# Editing an antibody Fv against a Bordetella exported protein

The target is an exported protein from Bordetella: MLRPIATALFAMAALPAQSDPISIKPGQAAVLVSYYELRGCQALAAPRLRLTQTATLGKATVVGSKHTISASGHCGHINAPVAQVIYRADKTGRERISWETRFQTRGRAPETGSADIIVLP

The starting heavy and light chains, each numbered sequentially: VH: QVQLVQSGAEVKKPGSSVKVSCKASGYTFTDHSMHWVRQAPGQGLEWIGVISPYNGKTAYNQKFKGRATITADKSTSTAYMELSSLRSEDTAVYYCARQRVHKTQVINLLDVWGQGTLVTVSS VL: QIQLTQSPSSLSASVGDRVTITCSASSSLFQIYWYQQKPGKAPKAWIYKSFNLESGVPSRFSGSGSGTDYTLTISSLQPEDFATYYCQQIGGGDWTFGGGTKVEIK

Folding the sequences together gives this model.
């Protein structure tokens, strides 16, 4: 019997959260996810990203940067700190990268995410 | 049901101006940036600019800076794009398009588009 | 401003063919977006963040690539896939589109 947890998470997010494998070649890099956080319309420090399942066929890193975003909530365009997971492929094969994001906002539950990677010859 | 409904087709003479409207419904108008994109006959898509309806903040493609003015009216949930000093090469379909918003992730997708407004500039 | 060059500008293909469309950027990008447009219609969001299919997009579509080179692939072309496809990016604050690739029936 399949656990309904994954289905409930997908329904609550109302987004195509199905695992879309990412195809990449050795020597290339991909941004797997980019997070930001606001308090009202004020940009906070980027959420704290932590890898919970890291790369074995390449290298996954957490980096900071700034991006112009269309903020949720009514804030317009904001230049905000962003935390990103970047995957750099090395060896061919398949693997999964997973992470946890902890937000600056007190009491906000962490979010988890993952990406399935296919490194092509 | 999210919907963007644009004003009707316009025929203009060179040197004049046009103002196209885009009425939003089915979502909170001030929560999403609104973009304007045009498409000349048989040609590709060309970004004109964007507005945040919440605070009126805008950004423009450099090509249109000085000729394009994008505005929004919160009370009517309507965005506007005005293009001045029209030339024949401004003949195009003009689209408004809403930017998807995600509370925590950067997503730069135009997820809902208006039906388009044909603007024809001829002498 | 970052330029996006799509290739080919047009192609003719038969139902069942594998179709690959490329989008090359003048500078390295983190991600791109794809849109499908049928004649007389507004574009539709198709693929976001380089790899992710929009809801309702058939699984025969896929996105791939990184850096300066990205592709949209249709594994087995269907009659409803004849359209023009555009890539899009937002590097340096400007939203730019590729020139489009028209997929026509052979």

Every structure and every effect on binding described here comes from computation rather than experiment.

## Step 1: heavy K103R and V106L

In CDR-H3, the backbone of heavy Lys103 hydrogen-bonds to target Tyr36. Heavy Val106 pairs backbones with target Ser34 and nestles against Ser34, Ile69 and Val82. What do K103R and V106L do to the strength of the complex?

Prediction: They weaken it, so the starting design remains the template. No reliable pose emerges, though leucine may be too long for the valine's niche.

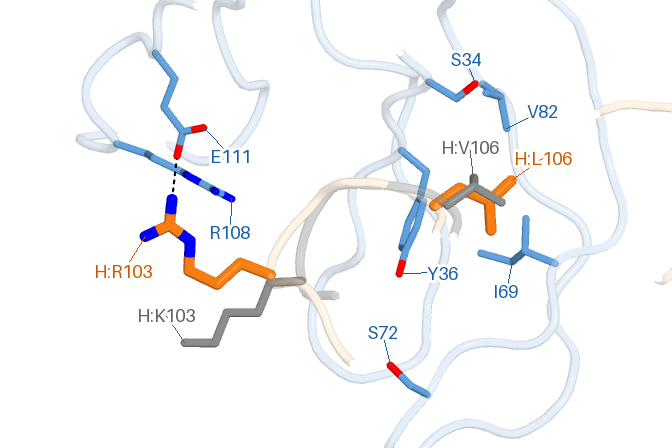
Heavy V106L and K103R near target Ser34, Tyr36, Ile69 and Val82, with old side chains gray, new ones orange and target residues blue. In every panel, a dashed line is a polar contact in that particular model; the text follows the consensus of the predictions, so the two can differ.

## Step 2: heavy S52G and light L53I

Heavy Ser52 in CDR-H2 grazes target Gly76, and light Leu53 in CDR-L2 grazes target Asp20. Can the S52G and L53I variant out-bind the template?

Prediction: No, it falls short. Its placement is uncertain, and such faint original contacts do not explain the loss.

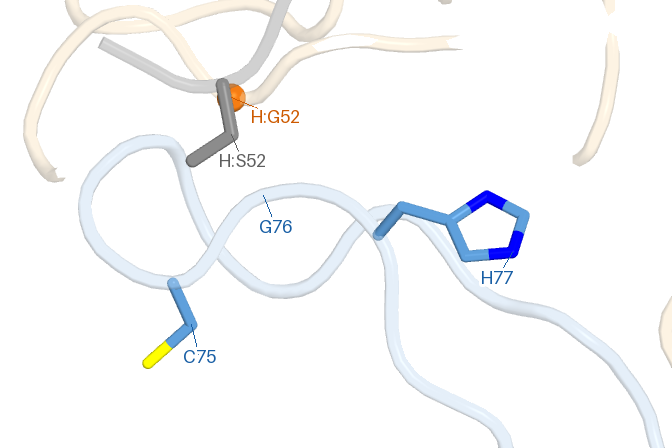
Heavy S52G beside target Cys75, Gly76 and His77.

## Step 3: heavy K103M and light F30I

Heavy Lys103 holds target Tyr36 through its backbone, while light Phe30 in CDR-L1 rests on target Val31. Do K103M and F30I help or harm binding?

Prediction: They help, and this variant becomes the template. Heavy Met103 only brushes target Tyr36, and light Ile30 settles against target His67. A compact branched side chain may suit these strands better than a ring, though either edit could be responsible.

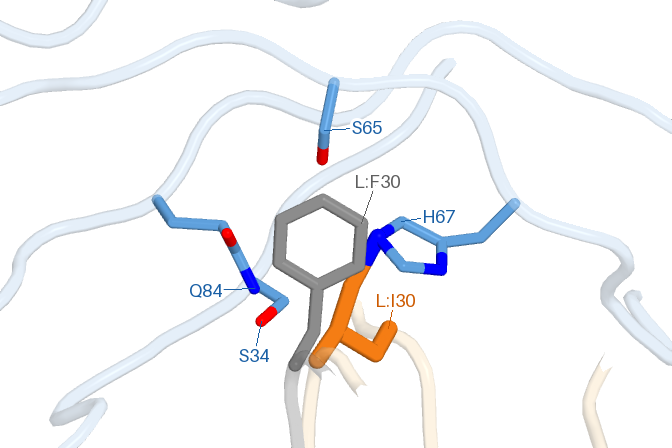
Light F30I near target His67 and Gln84, with the old binder laid onto the new pose.

## Step 4: heavy Q99A and light I30Q

Heavy Gln99 in CDR-H3 hydrogen-bonds to target Ser70, and light Ile30 leans on target His67. Is the pair Q99A and I30Q affinity-enhancing, affinity-reducing or affinity-neutral?

Prediction: Strongly affinity-enhancing, and both edits carry forward. Light Gln30 stays on target His67, and heavy Ala99 scarcely reaches target Ser70. Heavy Thr104 gains a hydrogen bond to target Glu111, and heavy Asn108 gains one to the target's Ser70 backbone. Heavy Val101 shifts from target Ser72 to Gly73, which loses its bond with heavy Ser52. The small alanine plausibly lets CDR-H3 seat better.

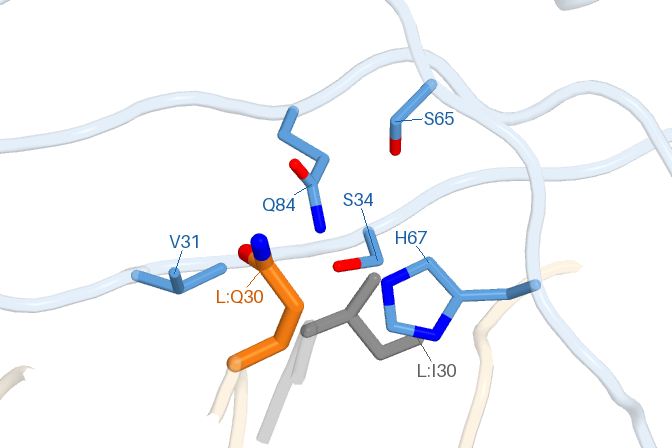
Light I30Q near target Val31, His67 and Gln84.

## Step 5: heavy V101Q and I107D

In CDR-H3, heavy Val101 lies against target Gly73 and heavy Ile107 skims target Ala71. With V101Q and I107D, would the binder hold on more firmly?

Prediction: No, far less firmly. Heavy Gln101 moves onto target Ala71, which heavy Asp107 still skims, and heavy Asn108 adds a bond to target Ser70. Polar groups in place of hydrophobic ones probably shed water here without enough compensation.

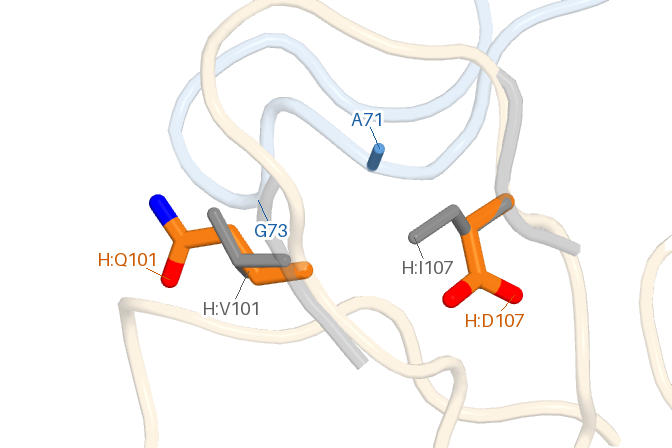
Heavy V101Q and I107D with target Ala71 and Gly73.

## Step 6: heavy M103K and light Q30S

Heavy Met103 brushes target Tyr36, and light Gln30 rests on target His67. How does the M103K and Q30S variant bind compared with the template?

Prediction: About equally well, so the template stays. Heavy Lys103 makes faint contact with target Tyr36 and Arg108, as light Ser30 does with target Val31 and Gln84. Both positions seem tolerant, unless the effects cancel.

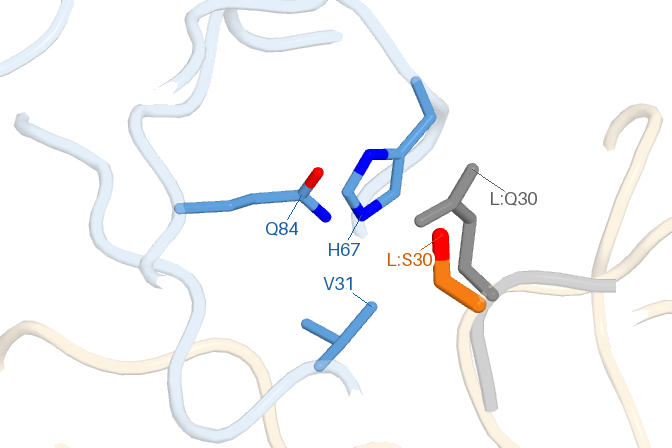
Light Q30S with target Val31, His67 and Gln84.

## Step 7: heavy D31Q and S33T

In CDR-H1, heavy Asp31 grazes target Gly73 and His74, and heavy Ser33 hydrogen-bonds to the target's Ser70 backbone. What do D31Q and S33T do to the complex?

Prediction: They weaken it. Those contacts persist, and heavy Thr33 even adds packing against target Gly76, so the contacts leave the loss unexplained.

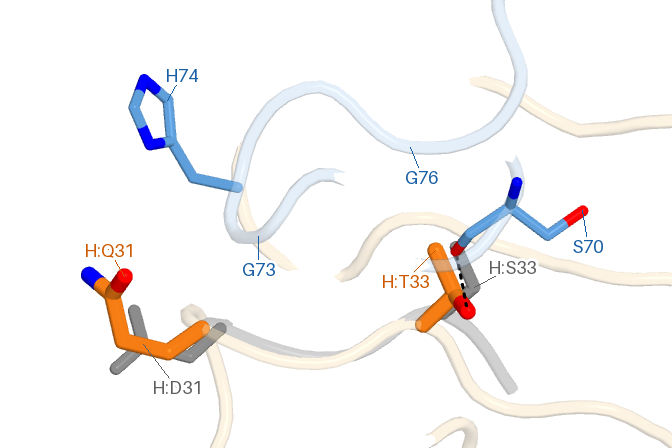
Heavy S33T and D31Q near target Ser70, Gly73, His74 and Gly76.

## Step 8: heavy R100W and H102M

Heavy Arg100 just reaches target Ala71, while the backbone of heavy His102 hydrogen-bonds to target Tyr36 and Ala71. Can a variant with R100W and H102M in CDR-H3 out-bind the template?

Prediction: No, it falls far short. It has no dependable pose, but the new side chains may disturb the loop shape those backbone bonds require.

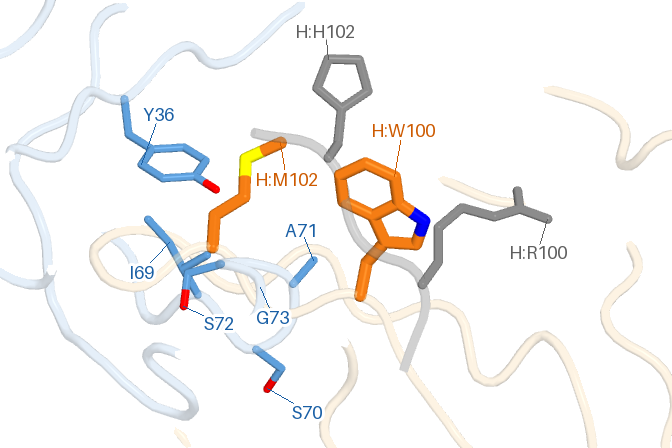
Heavy R100W and H102M, laid onto the template's pose, near target Tyr36 and Ala71.

## Step 9: heavy T30N and N108Q

Heavy Thr30 in CDR-H1 skims target His74, and heavy Asn108 hydrogen-bonds to the target backbone at Thr68 and Ser70. Do T30N and N108Q help or harm?

Prediction: They harm binding. Heavy Asn30 still skims target His74, but heavy Gln108 loses both bonds. Heavy Val50 leaves target His77, while heavy Val106 gains contact with target Tyr36. Glutamine's extra methylene likely carries the amide past its partners.

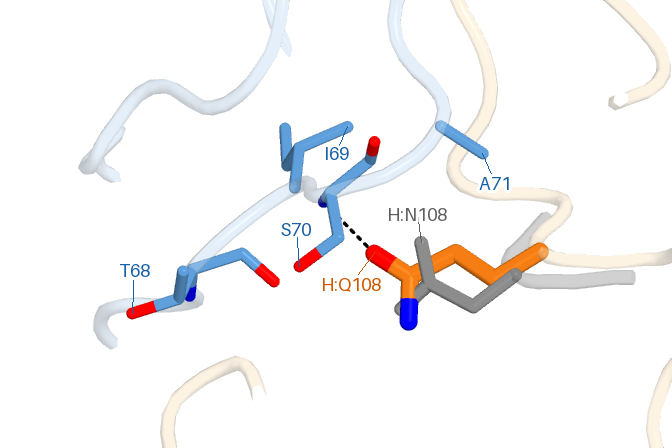
Heavy N108Q along target Thr68 to Ala71.

## Step 10: heavy A99Q and light W95H

Heavy Ala99 scarcely meets target Ser70, whereas light Trp95 in CDR-L3 presses against it. Are A99Q and W95H together affinity-enhancing, affinity-reducing or affinity-neutral?

Prediction: Sharply affinity-reducing. Heavy Gln99 regains its bond to target Ser70, but heavy Asn108 loses its bond to that residue's backbone, and light His95 makes only slight contact. This mirrors step 4, suggesting that glutamine displaces a more useful interaction. The smaller ring may also cost packing.

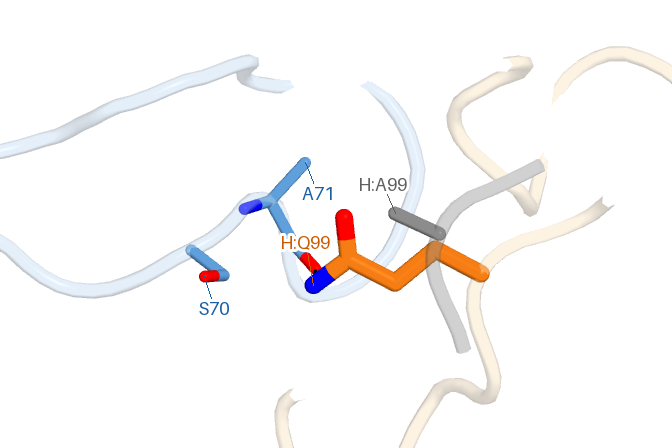
Heavy A99Q beside target Ser70 and Ala71.

## Step 11: heavy Y54K and R100G

Heavy Tyr54 in CDR-H2 lies against target His74, and heavy Arg100 grazes target Ala71. Would Y54K and R100G give a firmer hold?

Prediction: No, a much looser one. Heavy Lys54 still meets target His74, but heavy Gly100 has no lasting contact and heavy Val101 leaves target Gly73. Lysine may be a poor substitute for an aromatic face, and glycine may slacken CDR-H3.

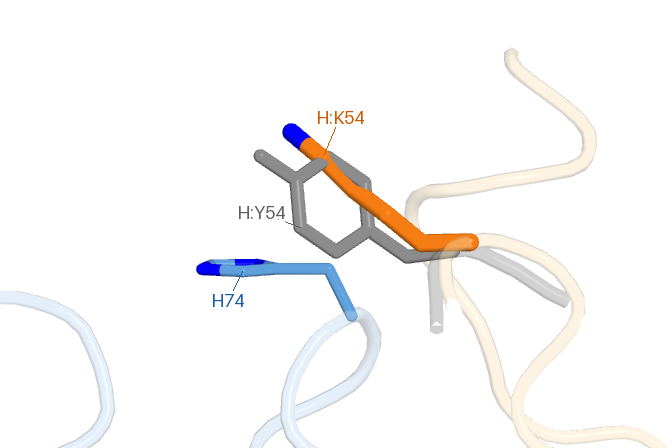
Heavy Y54K beside target His74.

## Step 12: heavy I107D and light G93E

Heavy Ile107 brushes target Ala71, and light Gly93 in CDR-L3 brushes target Thr68 and His77. How does binding with I107D and G93E compare with the template's?

Prediction: It is weaker. Neither new residue keeps a steady contact, perhaps because carboxylates prefer water to this largely uncharged patch.

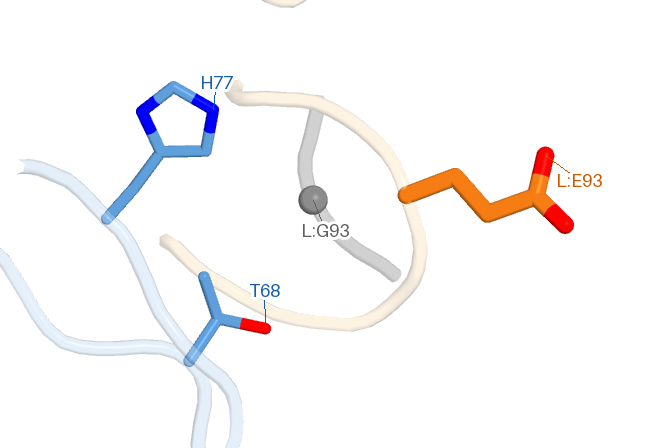
Light G93E near target Thr68 and His77.

## Step 13: heavy T104Y and N108D

Heavy Thr104 pairs backbones with target Tyr36 and sits against target Phe103 and Glu111, hydrogen-bonding to the latter. Heavy Asn108 bonds to the target backbone at Thr68 and Ser70. What do T104Y and N108D do to the strength of the complex?

Prediction: They weaken it. Heavy Tyr104 keeps the threonine's contacts and adds target Tyr35, while heavy Asp108 switches to the side chains of target His67 and Ser70. Aspartate is the likelier cause, since it cannot donate a hydrogen bond to a backbone carbonyl.

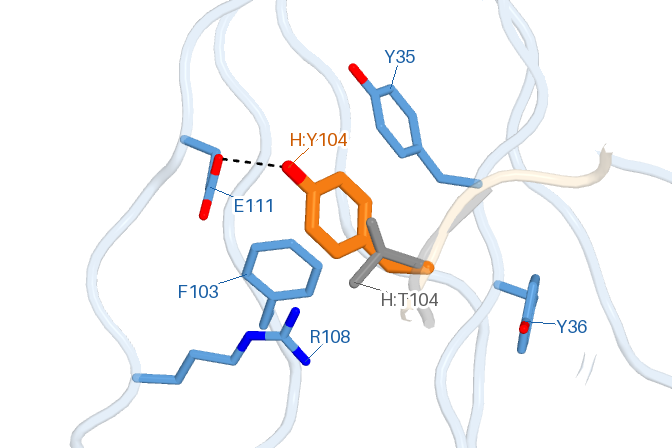
Heavy T104Y among target Tyr35, Tyr36, Phe103 and Glu111.

## Step 14: heavy A99W and V106H

Heavy Ala99 skims target Ser70. Heavy Val106 pairs backbones with target Ser34 and fits against Ser34 and Ile69. Can the A99W and V106H variant out-bind the template?

Prediction: No, it falls far short. It cannot be placed with confidence, but rings at two apparently snug sites may crowd CDR-H3 off the target.

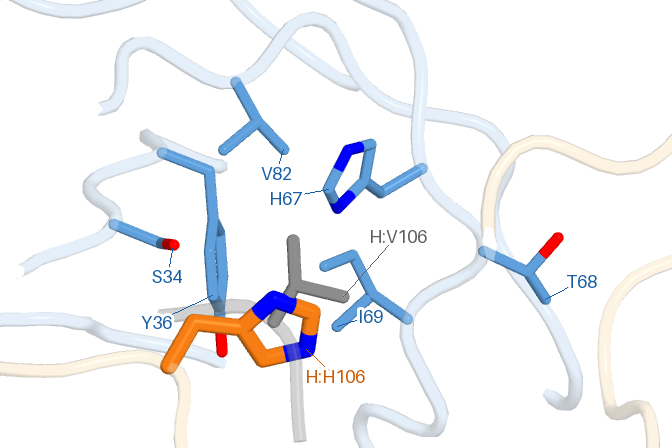
Heavy V106H near target Ser34, Ile69 and Val82.

## Step 15: heavy M103L and light Q30I

Heavy Met103 grazes target Tyr36, and light Gln30 leans on target His67. Do M103L and Q30I help or harm?

Prediction: They help, and the variant becomes the template. Heavy Leu103 lightly contacts target Tyr36, Ala71, Ser72, Gly73 and Arg108. Light Ile30 spans target His67 and Gln84, and light Trp95 gains a hydrogen bond to target His77. Broader packing probably contributes, though neither edit is tested alone.

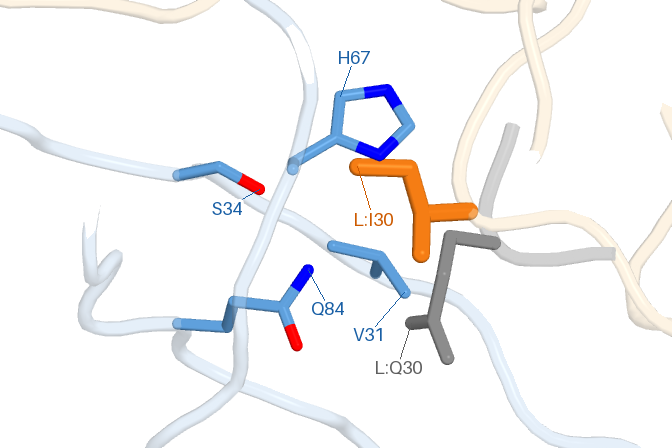
Light Q30I near target Val31, Ser34, His67 and Gln84.

## Step 16: heavy A99T and L103V

Heavy Ala99 just reaches target Ser70, and heavy Leu103 brushes target Tyr36, Arg108 and Ala71 to Gly73. Is the pair A99T and L103V affinity-enhancing, affinity-reducing or affinity-neutral?

Prediction: Strongly affinity-reducing. Heavy Thr99 hydrogen-bonds to target Ser70 and presses on Ser70 and Ala71, while heavy Val103 brushes only target Tyr36 and Arg108. Bulk at heavy position 99 again seems to cost more than a hydrogen bond returns.

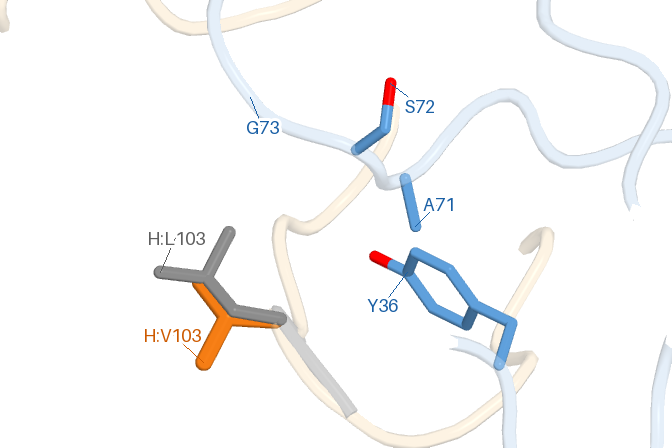
Heavy L103V with target Tyr36, Ala71, Ser72 and Gly73.

## Step 17: heavy S52Y and light N52L

Heavy Ser52 hydrogen-bonds to the target's His74 backbone, while light Asn52 in CDR-L2 has no stable contact. With S52Y and N52L, would the binder hold on more firmly?

Prediction: No, less firmly. Heavy Tyr52 covers target Gly73, Gly76 and His77, bonding to His77, and light Leu52 grazes target Ile22. Heavy Asp31 and Asn55 gain bonds to the target backbone, and heavy Val101 slides from target Gly73 to Ala71. However, heavy Val50 leaves target His77, and heavy His102 loses its bond to target Ala71. The tyrosine may gain its contacts by displacing better ones.

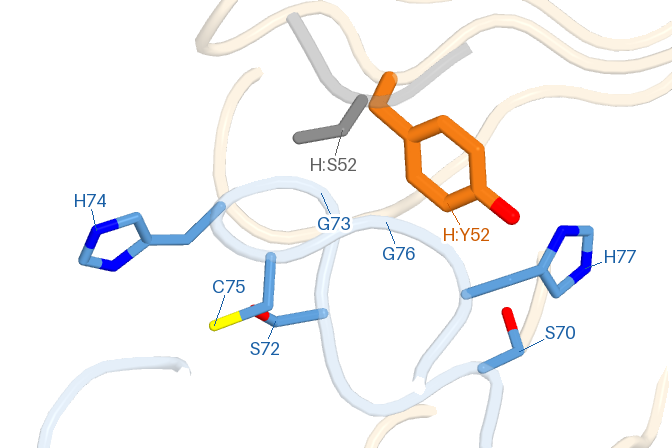
Heavy S52Y near target Gly73, His74, Gly76 and His77.

## What this target wants

The best design is the template from step 15, which carries heavy Q99A, heavy K103L and light F30I relative to the start. It is predicted to bind far better, with a confidently modelled interface.

Its sequence: VH: QVQLVQSGAEVKKPGSSVKVSCKASGYTFTDHSMHWVRQAPGQGLEWIGVISPYNGKTAYNQKFKGRATITADKSTSTAYMELSSLRSEDTAVYYCARARVHLTQVINLLDVWGQGTLVTVSS VL: QIQLTQSPSSLSASVGDRVTITCSASSSLIQIYWYQQKPGKAPKAWIYKSFNLESGVPSRFSGSGSGTDYTLTISSLQPEDFATYYCQQIGGGDWTFGGGTKVEIK

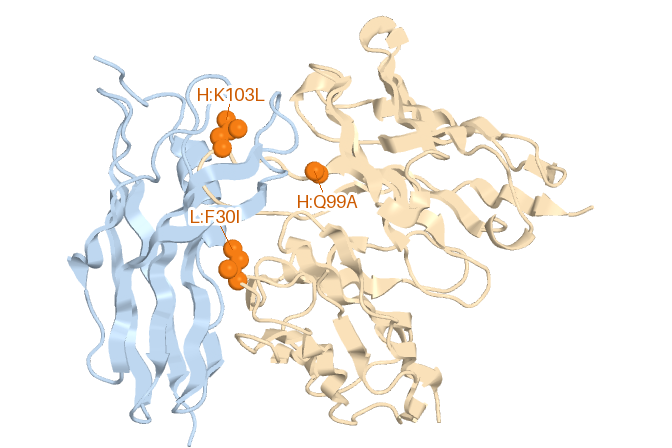
The final complex, with the target pale blue, the binder pale orange and side chains that differ from the start as orange spheres.

Because the edits come in pairs, preferences at single positions are inferences. The predictions favor a CDR-H3 that bonds through the backbone of heavy His102, Thr104 and Val106 to target Ser34, Tyr36 and Ala71. On the heavy chain, they favor a tiny side chain at 99, compact hydrophobic ones at 101 and 106, leucine at 103 and a short amide at 108.

Around the target loop from Ser70 to His77, they favor aromatic faces at heavy 54 and light 95, and serine at heavy 52. Light 30 is more tolerant, with isoleucine fitting against target His67 and Gln84. Light Phe51 and Ser66, never edited, hold the target strands around Ile22, Ala29 and Ala30.

The predictions disfavor extra bulk at heavy 52, 99 or 106, replacement of heavy Arg100, and acidic residues at heavy 107, heavy 108 or light 93. Preserving the backbone hydrogen bonds between CDR-H3 and the target appears to matter more than adding contacts.